Designing a minibinder against a DUF2621 family protein

The starting design is an 80-residue minibinder of three helices, which lays its third helix against a DUF2621 family protein from unclassified Chloroflexota. All structures and effects on binding described here come from computation, with no experiment behind them.

Target sequence: MSEEGRSMEWDQGAERVMSALTGMVPSTLRPLAEAAAREESEAVAADRGAASVAADDVVRGWIRTTPLEQRNGLVEVIDDLGFDPELFADDLQSDEGWSEEGTRG

Starting design: NEESEESEEEIEELRRELNHLIRRIKRIDPELGEDLLKIVDRVFDEFEAAGPSSPEELYFYLYALYILIRYFERILEAAQ

This is the structural model for those sequences.
Amino acid sequence: MSEEGRSMEWDQGAERVMSALTGMVPSTLRPLAEAAAREESEAVAADRGAASVAADDVVRGWIRTTPLEQRNGLVEVIDDLGFDPELFADDLQSDEGWSEEGTRG
Amino acid sequence: NEESEESEEEIEELRRELNHLIRRIKRIDPELGEDLLKIVDRVFDEFEAAGPSSPEELYFYLYALYILIRYFERILEAAQ
Repeated sequence: MSEEGRSMEWDQGAERVMSALTGMVPSTLRPLAEAAAREESEAVAADRGAASVAADDVVRGWIRTTPLEQRNGLVEVIDDLGFDPELFADDLQSDEGWSEEGTRG
Repeated sequence: NEESEESEEEIEELRRELNHLIRRIKRIDPELGEDLLKIVDRVFDEFEAAGPSSPEELYFYLYALYILIRYFERILEAAQ
């Protein structure tokens, strides 16, 4: 994949959050999880009209890659990363992103 | 460690789902299906070698399995 195919810049805080989260993923699946979470993080930043991905966008992007039934476990992770989970309450309850494909039901 | 028993059941359910998806992928692209099976086997070998020692590690193992299921589903959707 060419570097010129990347759609957005990532600020330093965003890269640090992504690294912390992906470092916890089993190593075999780390590249896949990172790719999925980066895609969603960029979508979050783009939805708010931003030119670059910020740390909060990464948290929201990671939430979007997490199935609804697993999101309760993510609350503790968000807290451990130093974020206030209440800031992401709407995101944690939303079915947009990764789980949206199930809307056909 | 009671959580690990409940989690083992969930992990086994996800393993069964992954194998179901792999069988469907093999019908479309046998070589890809075999490559994906190797990935699944490596993930579960990693679980056996260094299983989660905390609730956070367990969350990320489950998360990784859900991401893999979603990836396989996208492969099947693209082939439709």

On binder helix 3, F60 sits among target L21, M24, V25, W62 and V77. Binder Y59 and Y63 lie beside it and hydrogen bond to target T66 and T65, respectively. Further along, binder A64, I67, L68 and Y71 cover the surface around target L29 and L32. From helix 2, V43 and E46 meet the target stretch from P26 to L29, while E10 of helix 1 hydrogen bonds to target Q70.

Each candidate carries one mutation in the binder and is compared with the parent sequence, meaning the best design up to that point.

1. Y61W enlarges an aromatic residue on helix 3 that rests against target P26. The modelled interface improves, and W61 enters the parent sequence. Tryptophan touches the same proline. Proline rings stack well on aromatic faces, so the broader indole probably covers this one better.

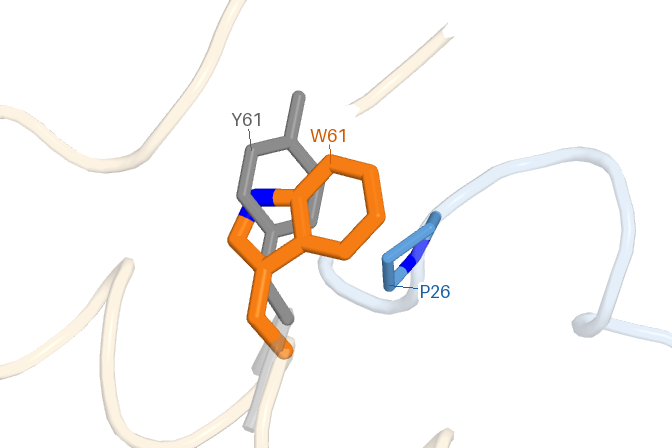
Y61W beside target P26, with the old side chain in gray, the new one in orange and the target in blue. Each close-up shows one of several predicted models, with close polar atoms joined by dashes; the description keeps to bonds found in a majority of the models.

2. Y63K puts lysine in place of a helix 3 tyrosine that contacts target V25, W62, T65 and T66 and hydrogen bonds to T65. Predicted affinity falls sharply, and the mutation is dropped. The candidate cannot be placed reliably on the target, so its contacts are unknown. A flexible, charged chain is presumably a poor substitute for a ring in this partly nonpolar site.

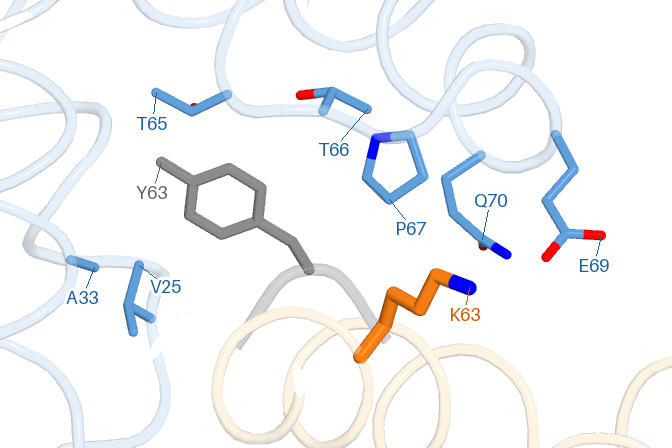
Y63K laid onto the parent's pose, with target V25, T65, T66 and their neighbors.

3. V43T adds a hydroxyl at a helix 2 position where valine touches target T28 and L29. The result is a predicted gain, and T43 is carried forward with W61. Threonine stays against L29 but leaves T28, and binder E10 loses its hydrogen bond to target Q70. A more polar residue of similar shape may suit this spot, but the contacts do not explain the gain.

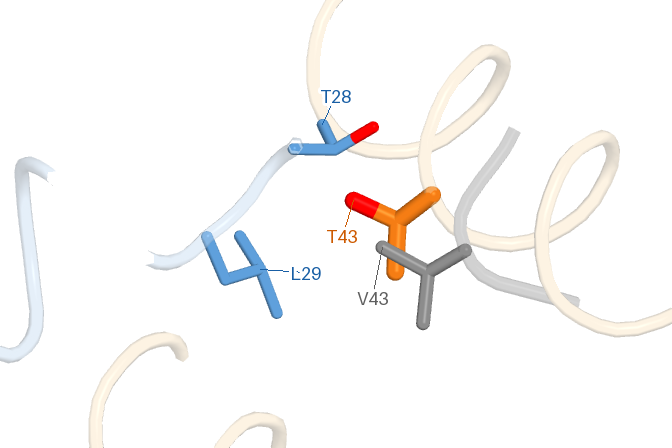
V43T next to target T28 and L29.

4. Y63K is now made in the parent sequence containing T43, where the tyrosine still lies against target V25, W62, T65 and T66. The modelled interaction gets much weaker, and Y63 stays. Again no dependable arrangement of the complex emerges, which suggests that the change on helix 2 does nothing to relieve the need for this ring.

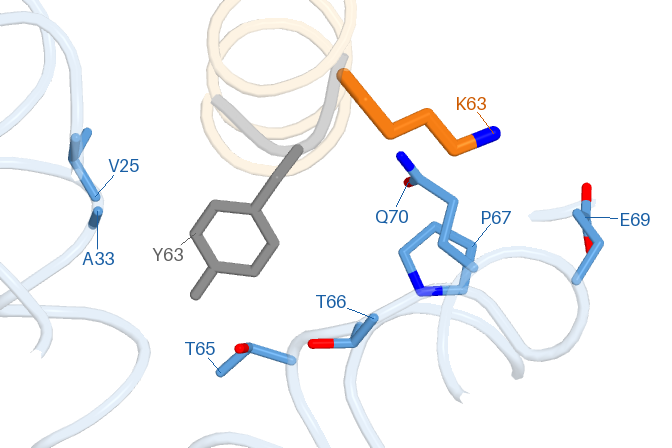
Y63K superimposed on the parent's pose, near target residues including V25, T65 and T66.

5. E73N removes a negative charge from a helix 3 position with no persistent target contact. Predicted binding is essentially unchanged, so the parent sequence is kept. Asparagine also finds no lasting partner. Elsewhere, binder E10 regains its hydrogen bond to target Q70, binder R70 trades target W98 for a salt bridge with target E40, and binder L68 leaves target L32. These shifts may offset one another or simply matter little.

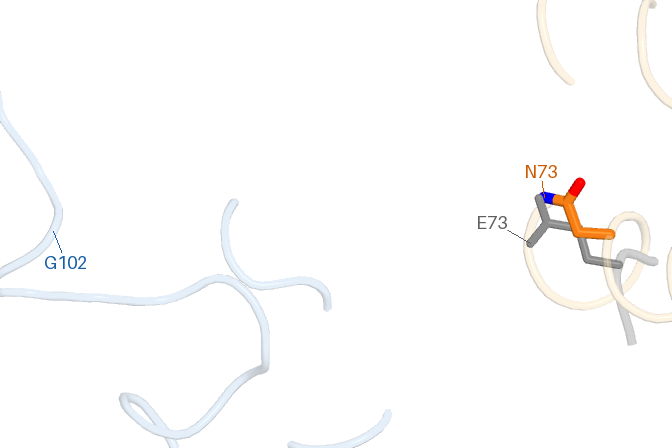
E73N with target G102.

6. Y71E swaps a helix 3 tyrosine lying against target L32 for glutamate. A large predicted loss follows, and the tyrosine is retained. Glutamate still reaches L32, so the identity of the partner does not explain the result. The likely cause is chemical: a leucine side chain is well covered by an aromatic ring but offers a carboxylate nothing in exchange for lost water.

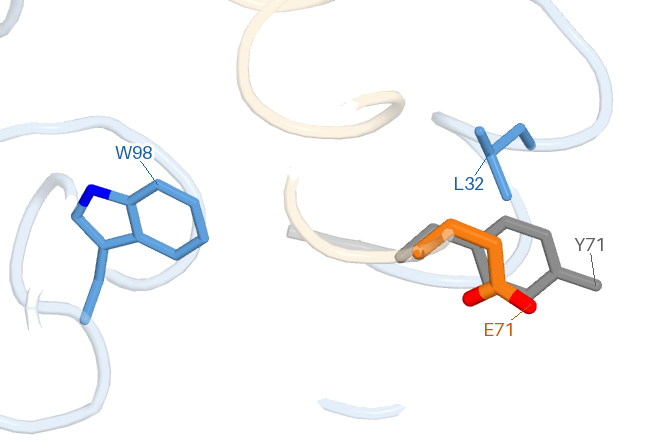
Y71E beside target L32 and W98.

7. R70N shortens the helix 3 residue that leans on target W98. The modelled interface deteriorates, and R70 remains. Asparagine makes no consistent contact with the target, although binder I67 picks up target A33. Arginine's long chain and flat, charged tip are well suited to an indole ring, and asparagine probably lacks the reach.

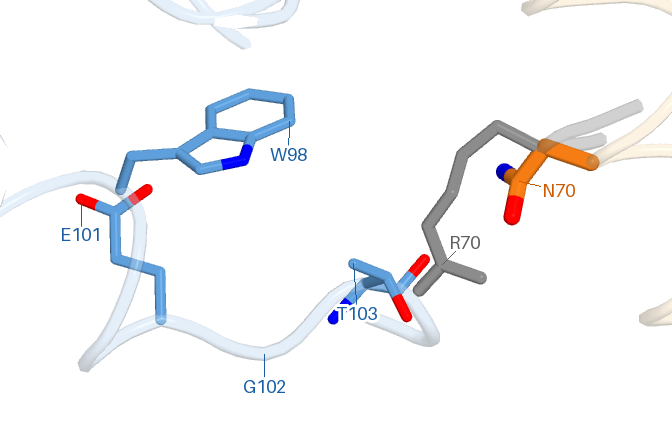
R70N with target W98, E101, G102 and T103.

8. Y63I places a branched hydrocarbon where tyrosine meets target V25, W62, T65 and T66. Predicted binding is greatly reduced, and the candidate is set aside. Isoleucine touches target W62 and L74, giving up the other partners and the hydrogen bond to T65. Binder I67 also shifts from target L32 to A33, and binder R70 leaves target W98. Hydrophobicity alone seems insufficient at position 63.

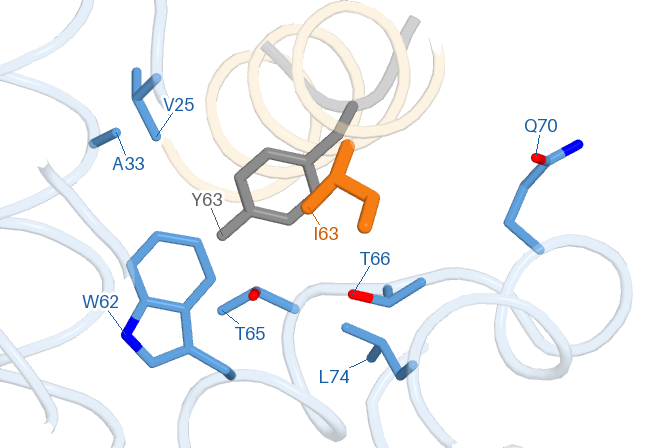
Y63I among target residues including V25, W62, T65, T66 and L74.

9. E46F replaces a helix 2 glutamate that touches target P26 and hydrogen bonds to both the backbone and side chains of target S27 and T28. Predicted affinity falls steeply, so E46 is kept. Phenylalanine preserves the P26 contact but none of the hydrogen bonds, and binder A64 loses contact with P26. Target S27 and T28 begin a helix, where exposed backbone NH groups welcome a negative charge. Glutamate probably caps this helix end, which a phenyl ring cannot do.

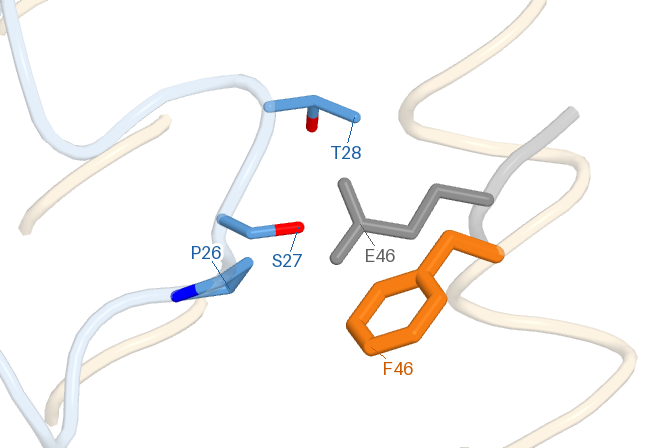
E46F facing target P26, S27 and T28.

10. Y66V puts a small branched residue in place of the helix 3 tyrosine that contacts target P67 and Q70. The modelled interaction gets weaker, and the parent sequence stands. Valine holds on to P67 but loses Q70. It appears to give up contact surface without supplying any new interaction.

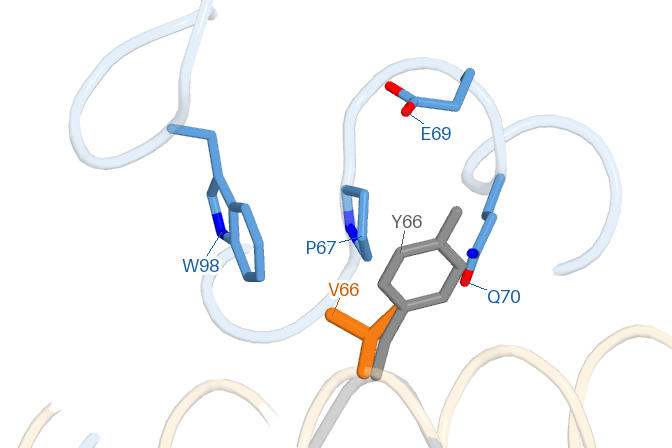
Y66V with target P67, E69, Q70 and W98.

11. E46N substitutes a shorter, neutral amide for the glutamate that sits by target P26 and bonds to target S27 and T28. The predicted loss is large, and the mutation is discarded. No trustworthy placement of the binder is obtained. Taken with E46F, this suggests that polarity is not enough and that the site depends on glutamate's charge, its length or both.

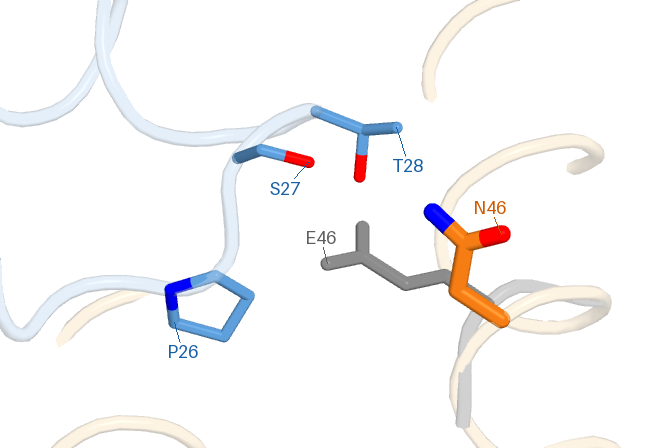
E46N near target P26, S27 and T28.

12. Y63Q offers an amide in place of the ring that contacts target V25, W62, T65 and T66. The modelled interface deteriorates markedly, leaving Y63 in place. Glutamine touches W62 and even preserves the hydrogen bond to T65, but loses V25 and T66. A hydrogen bond from binder E10 to target Q70 and a contact from binder I67 to target A33 do not compensate. The T65 bond apparently needs the ring's packing alongside it.

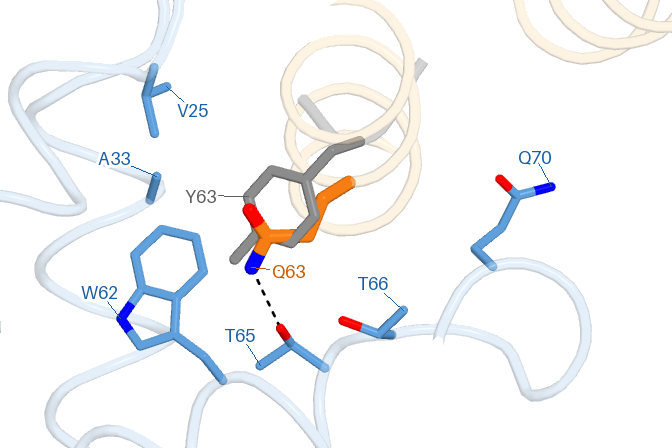
Y63Q with target V25, W62, T65, T66 and nearby residues.

13. Y66K introduces a positive charge where tyrosine lies against target P67 and Q70. Predicted affinity rises, and K66 joins T43 and W61 in the parent sequence. Lysine gives up Q70, keeps P67 and forms a salt bridge with target E69. Valine also kept P67 and lost Q70, yet brought a predicted loss, so the salt bridge is the likely source of the gain.

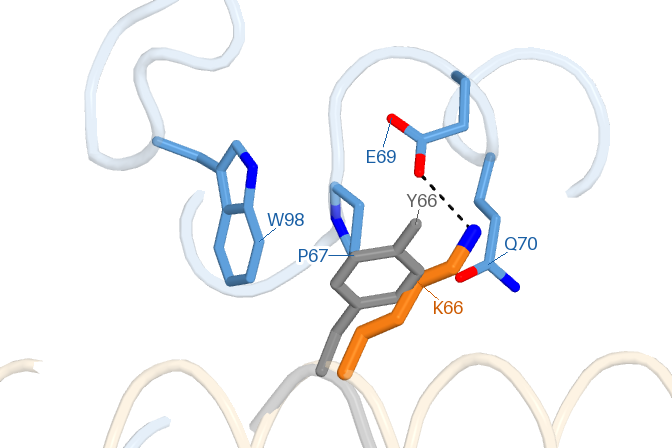
Y66K beside target P67, E69, Q70 and W98.

14. Y63K is made with K66 now present one helical turn away, and with the tyrosine still contacting target V25, W62, T65 and T66. Predicted binding is severely reduced, and the parent sequence is unaltered. The binder's position on the target is once more uncertain. The same result in different backgrounds points to a mismatch between lysine and the site itself.

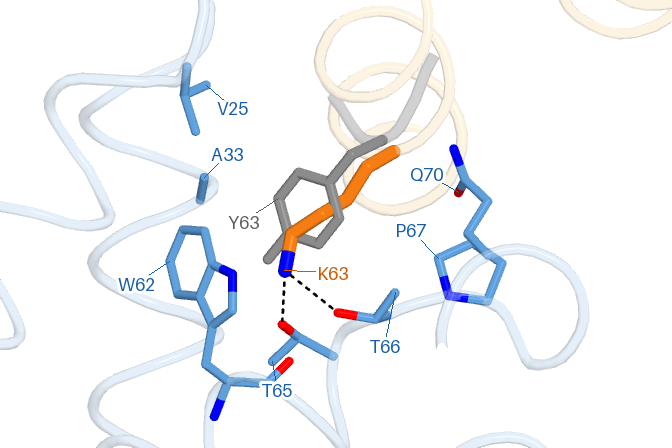
Y63K among target residues including V25, W62, T65 and T66.

15. Y59D changes a helix 3 tyrosine that, in this parent, lies across target Q70, G73 and L74. Its backbone hydrogen bonds to Q70, and it also bonds to the backbone of Q70. The modelled interaction gets far weaker, so Y59 stays. Aspartate retains only the bond made by its own backbone, and relief of a like-charge pairing between binder E56 and target D80 does not make up the difference. Glycine leaves a flat patch on a helix, which a ring can probably cover much better than a short acid.

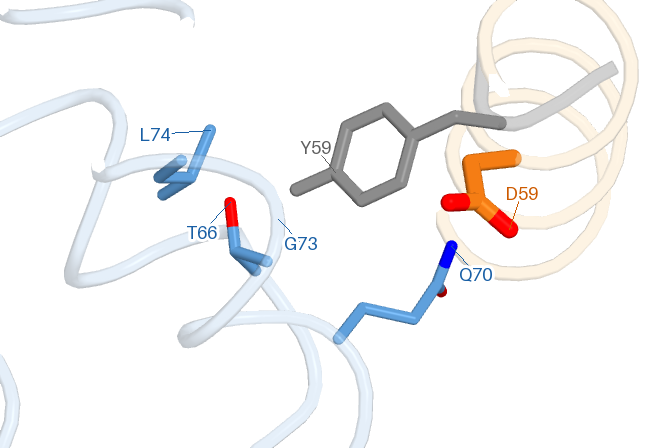
Y59D against target T66, Q70, G73 and L74.

16. E77A trims a glutamate near the end of helix 3 that has no regular contact with the target. Predicted affinity stays about level, and the mutation is not carried forward. Alanine is likewise without a partner, as expected for a position outside the interface.

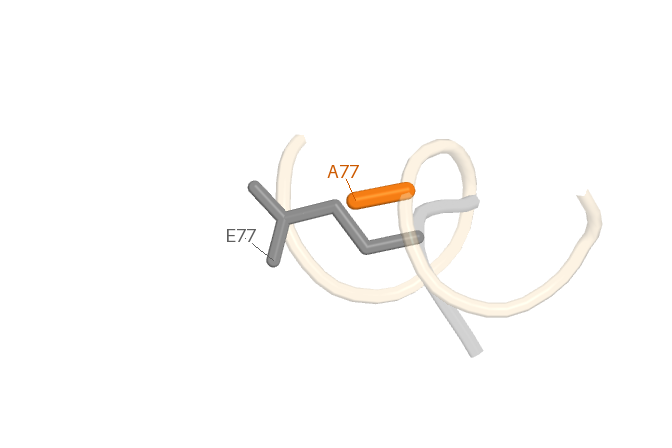
E77A, with no target residue near enough to be drawn.

17. Y63H sets a smaller aromatic ring where tyrosine touches target V25, W62, T65 and T66. The outcome is a large predicted loss, and tyrosine is kept. Histidine contacts W62 and T66 and hydrogen bonds to T66, but loses V25 and T65. Isoleucine and glutamine also miss V25, so tyrosine's advantage may lie in spanning the whole site while still bonding to T65.

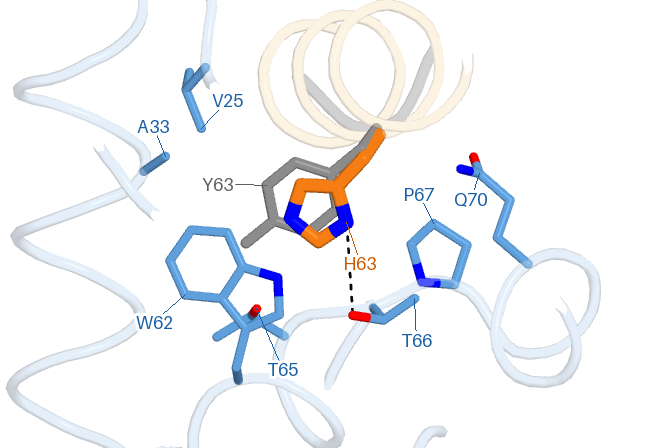
Y63H with target V25, W62, T65, T66 and their surroundings.

18. L65P places proline in the middle of helix 3, at a leucine that only grazes target L29. The modelled interface deteriorates drastically, and L65 remains. The complex has no reliable predicted arrangement. Losing so marginal a contact is unlikely to be the cause. Proline lacks the backbone NH needed within a helix, and it probably distorts the one that carries most of the interface.

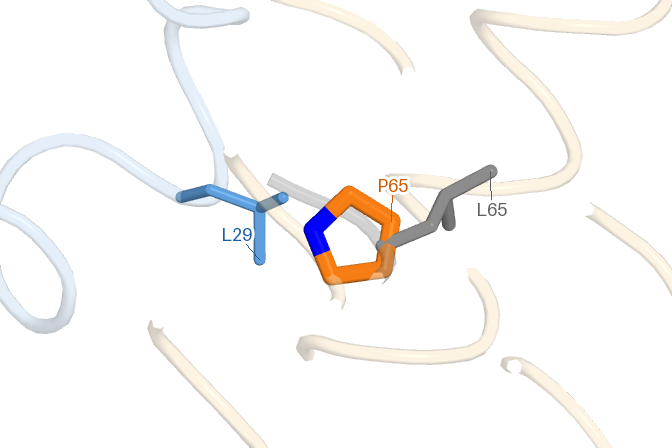
L65P near target L29.

19. K66R exchanges one positive residue for another, where lysine rests on target P67 and pairs with target E69. Predicted affinity falls a long way, and K66 is retained. Arginine keeps P67 but hydrogen bonds to target Q70 instead of forming the salt bridge. Binder E56 gains contact with target V77, and binder I67 loses target T65. The bulkier guanidinium seems not to pair with E69 from this position, although that may not account for the full size of the loss.

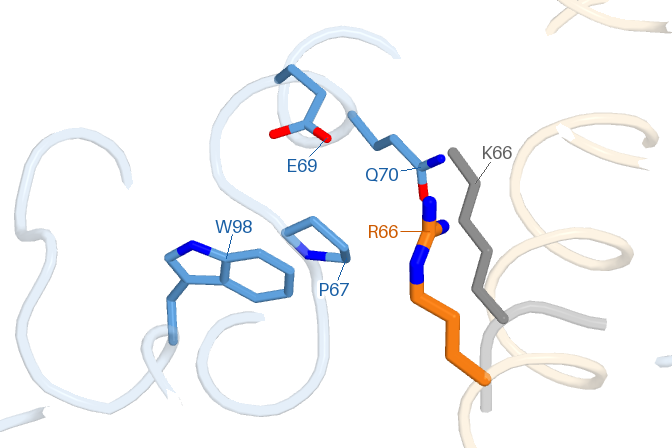
K66R beside target P67, E69, Q70 and W98.

The best design overall combines V43T, Y61W and Y66K. Its predicted binding is greatly improved over the starting design, and its interface is modelled with confidence.

Final design: NEESEESEEEIEELRRELNHLIRRIKRIDPELGEDLLKIVDRTFDEFEAAGPSSPEELYFWLYALKILIRYFERILEAAQ

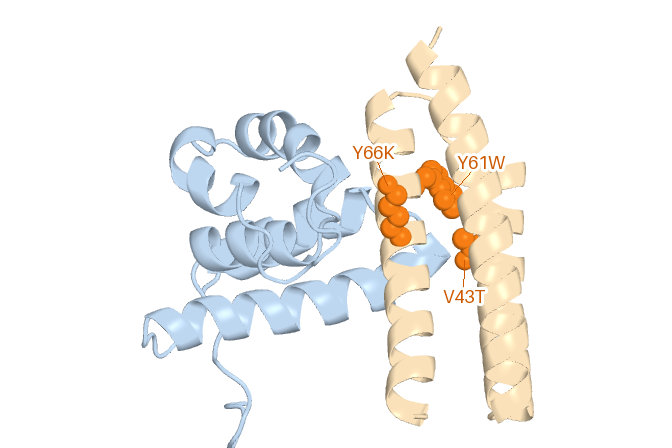
The final complex, with the target in pale blue, the binder in pale orange and the side chains from V43T, Y61W and Y66K as orange spheres.

For this target, the predictions favor an unbroken helix with an aromatic face. They call for tyrosine at binder position 63, spanning target V25, W62, T65 and T66, and favor keeping the tyrosines at 59, over target Q70, G73 and L74, and at 71, against target L32. Tryptophan is preferred to tyrosine at binder position 61, by target P26, and arginine to asparagine at 70, by target W98. Binder F60, A64, I67 and L68 supply further nonpolar contact in the models, although no mutation tests them.

Among polar residues, the predictions favor glutamate at binder position 46 to cap the target helix at S27 and T28, lysine at 66 to pair with target E69, and threonine at 43 beside target L29. They argue against acids in place of the rings at 59 and 71, proline within helix 3, and even seemingly conservative swaps such as histidine at 63 or arginine at 66. The mutations at binder positions 73 and 77, away from the interface, make little predicted difference.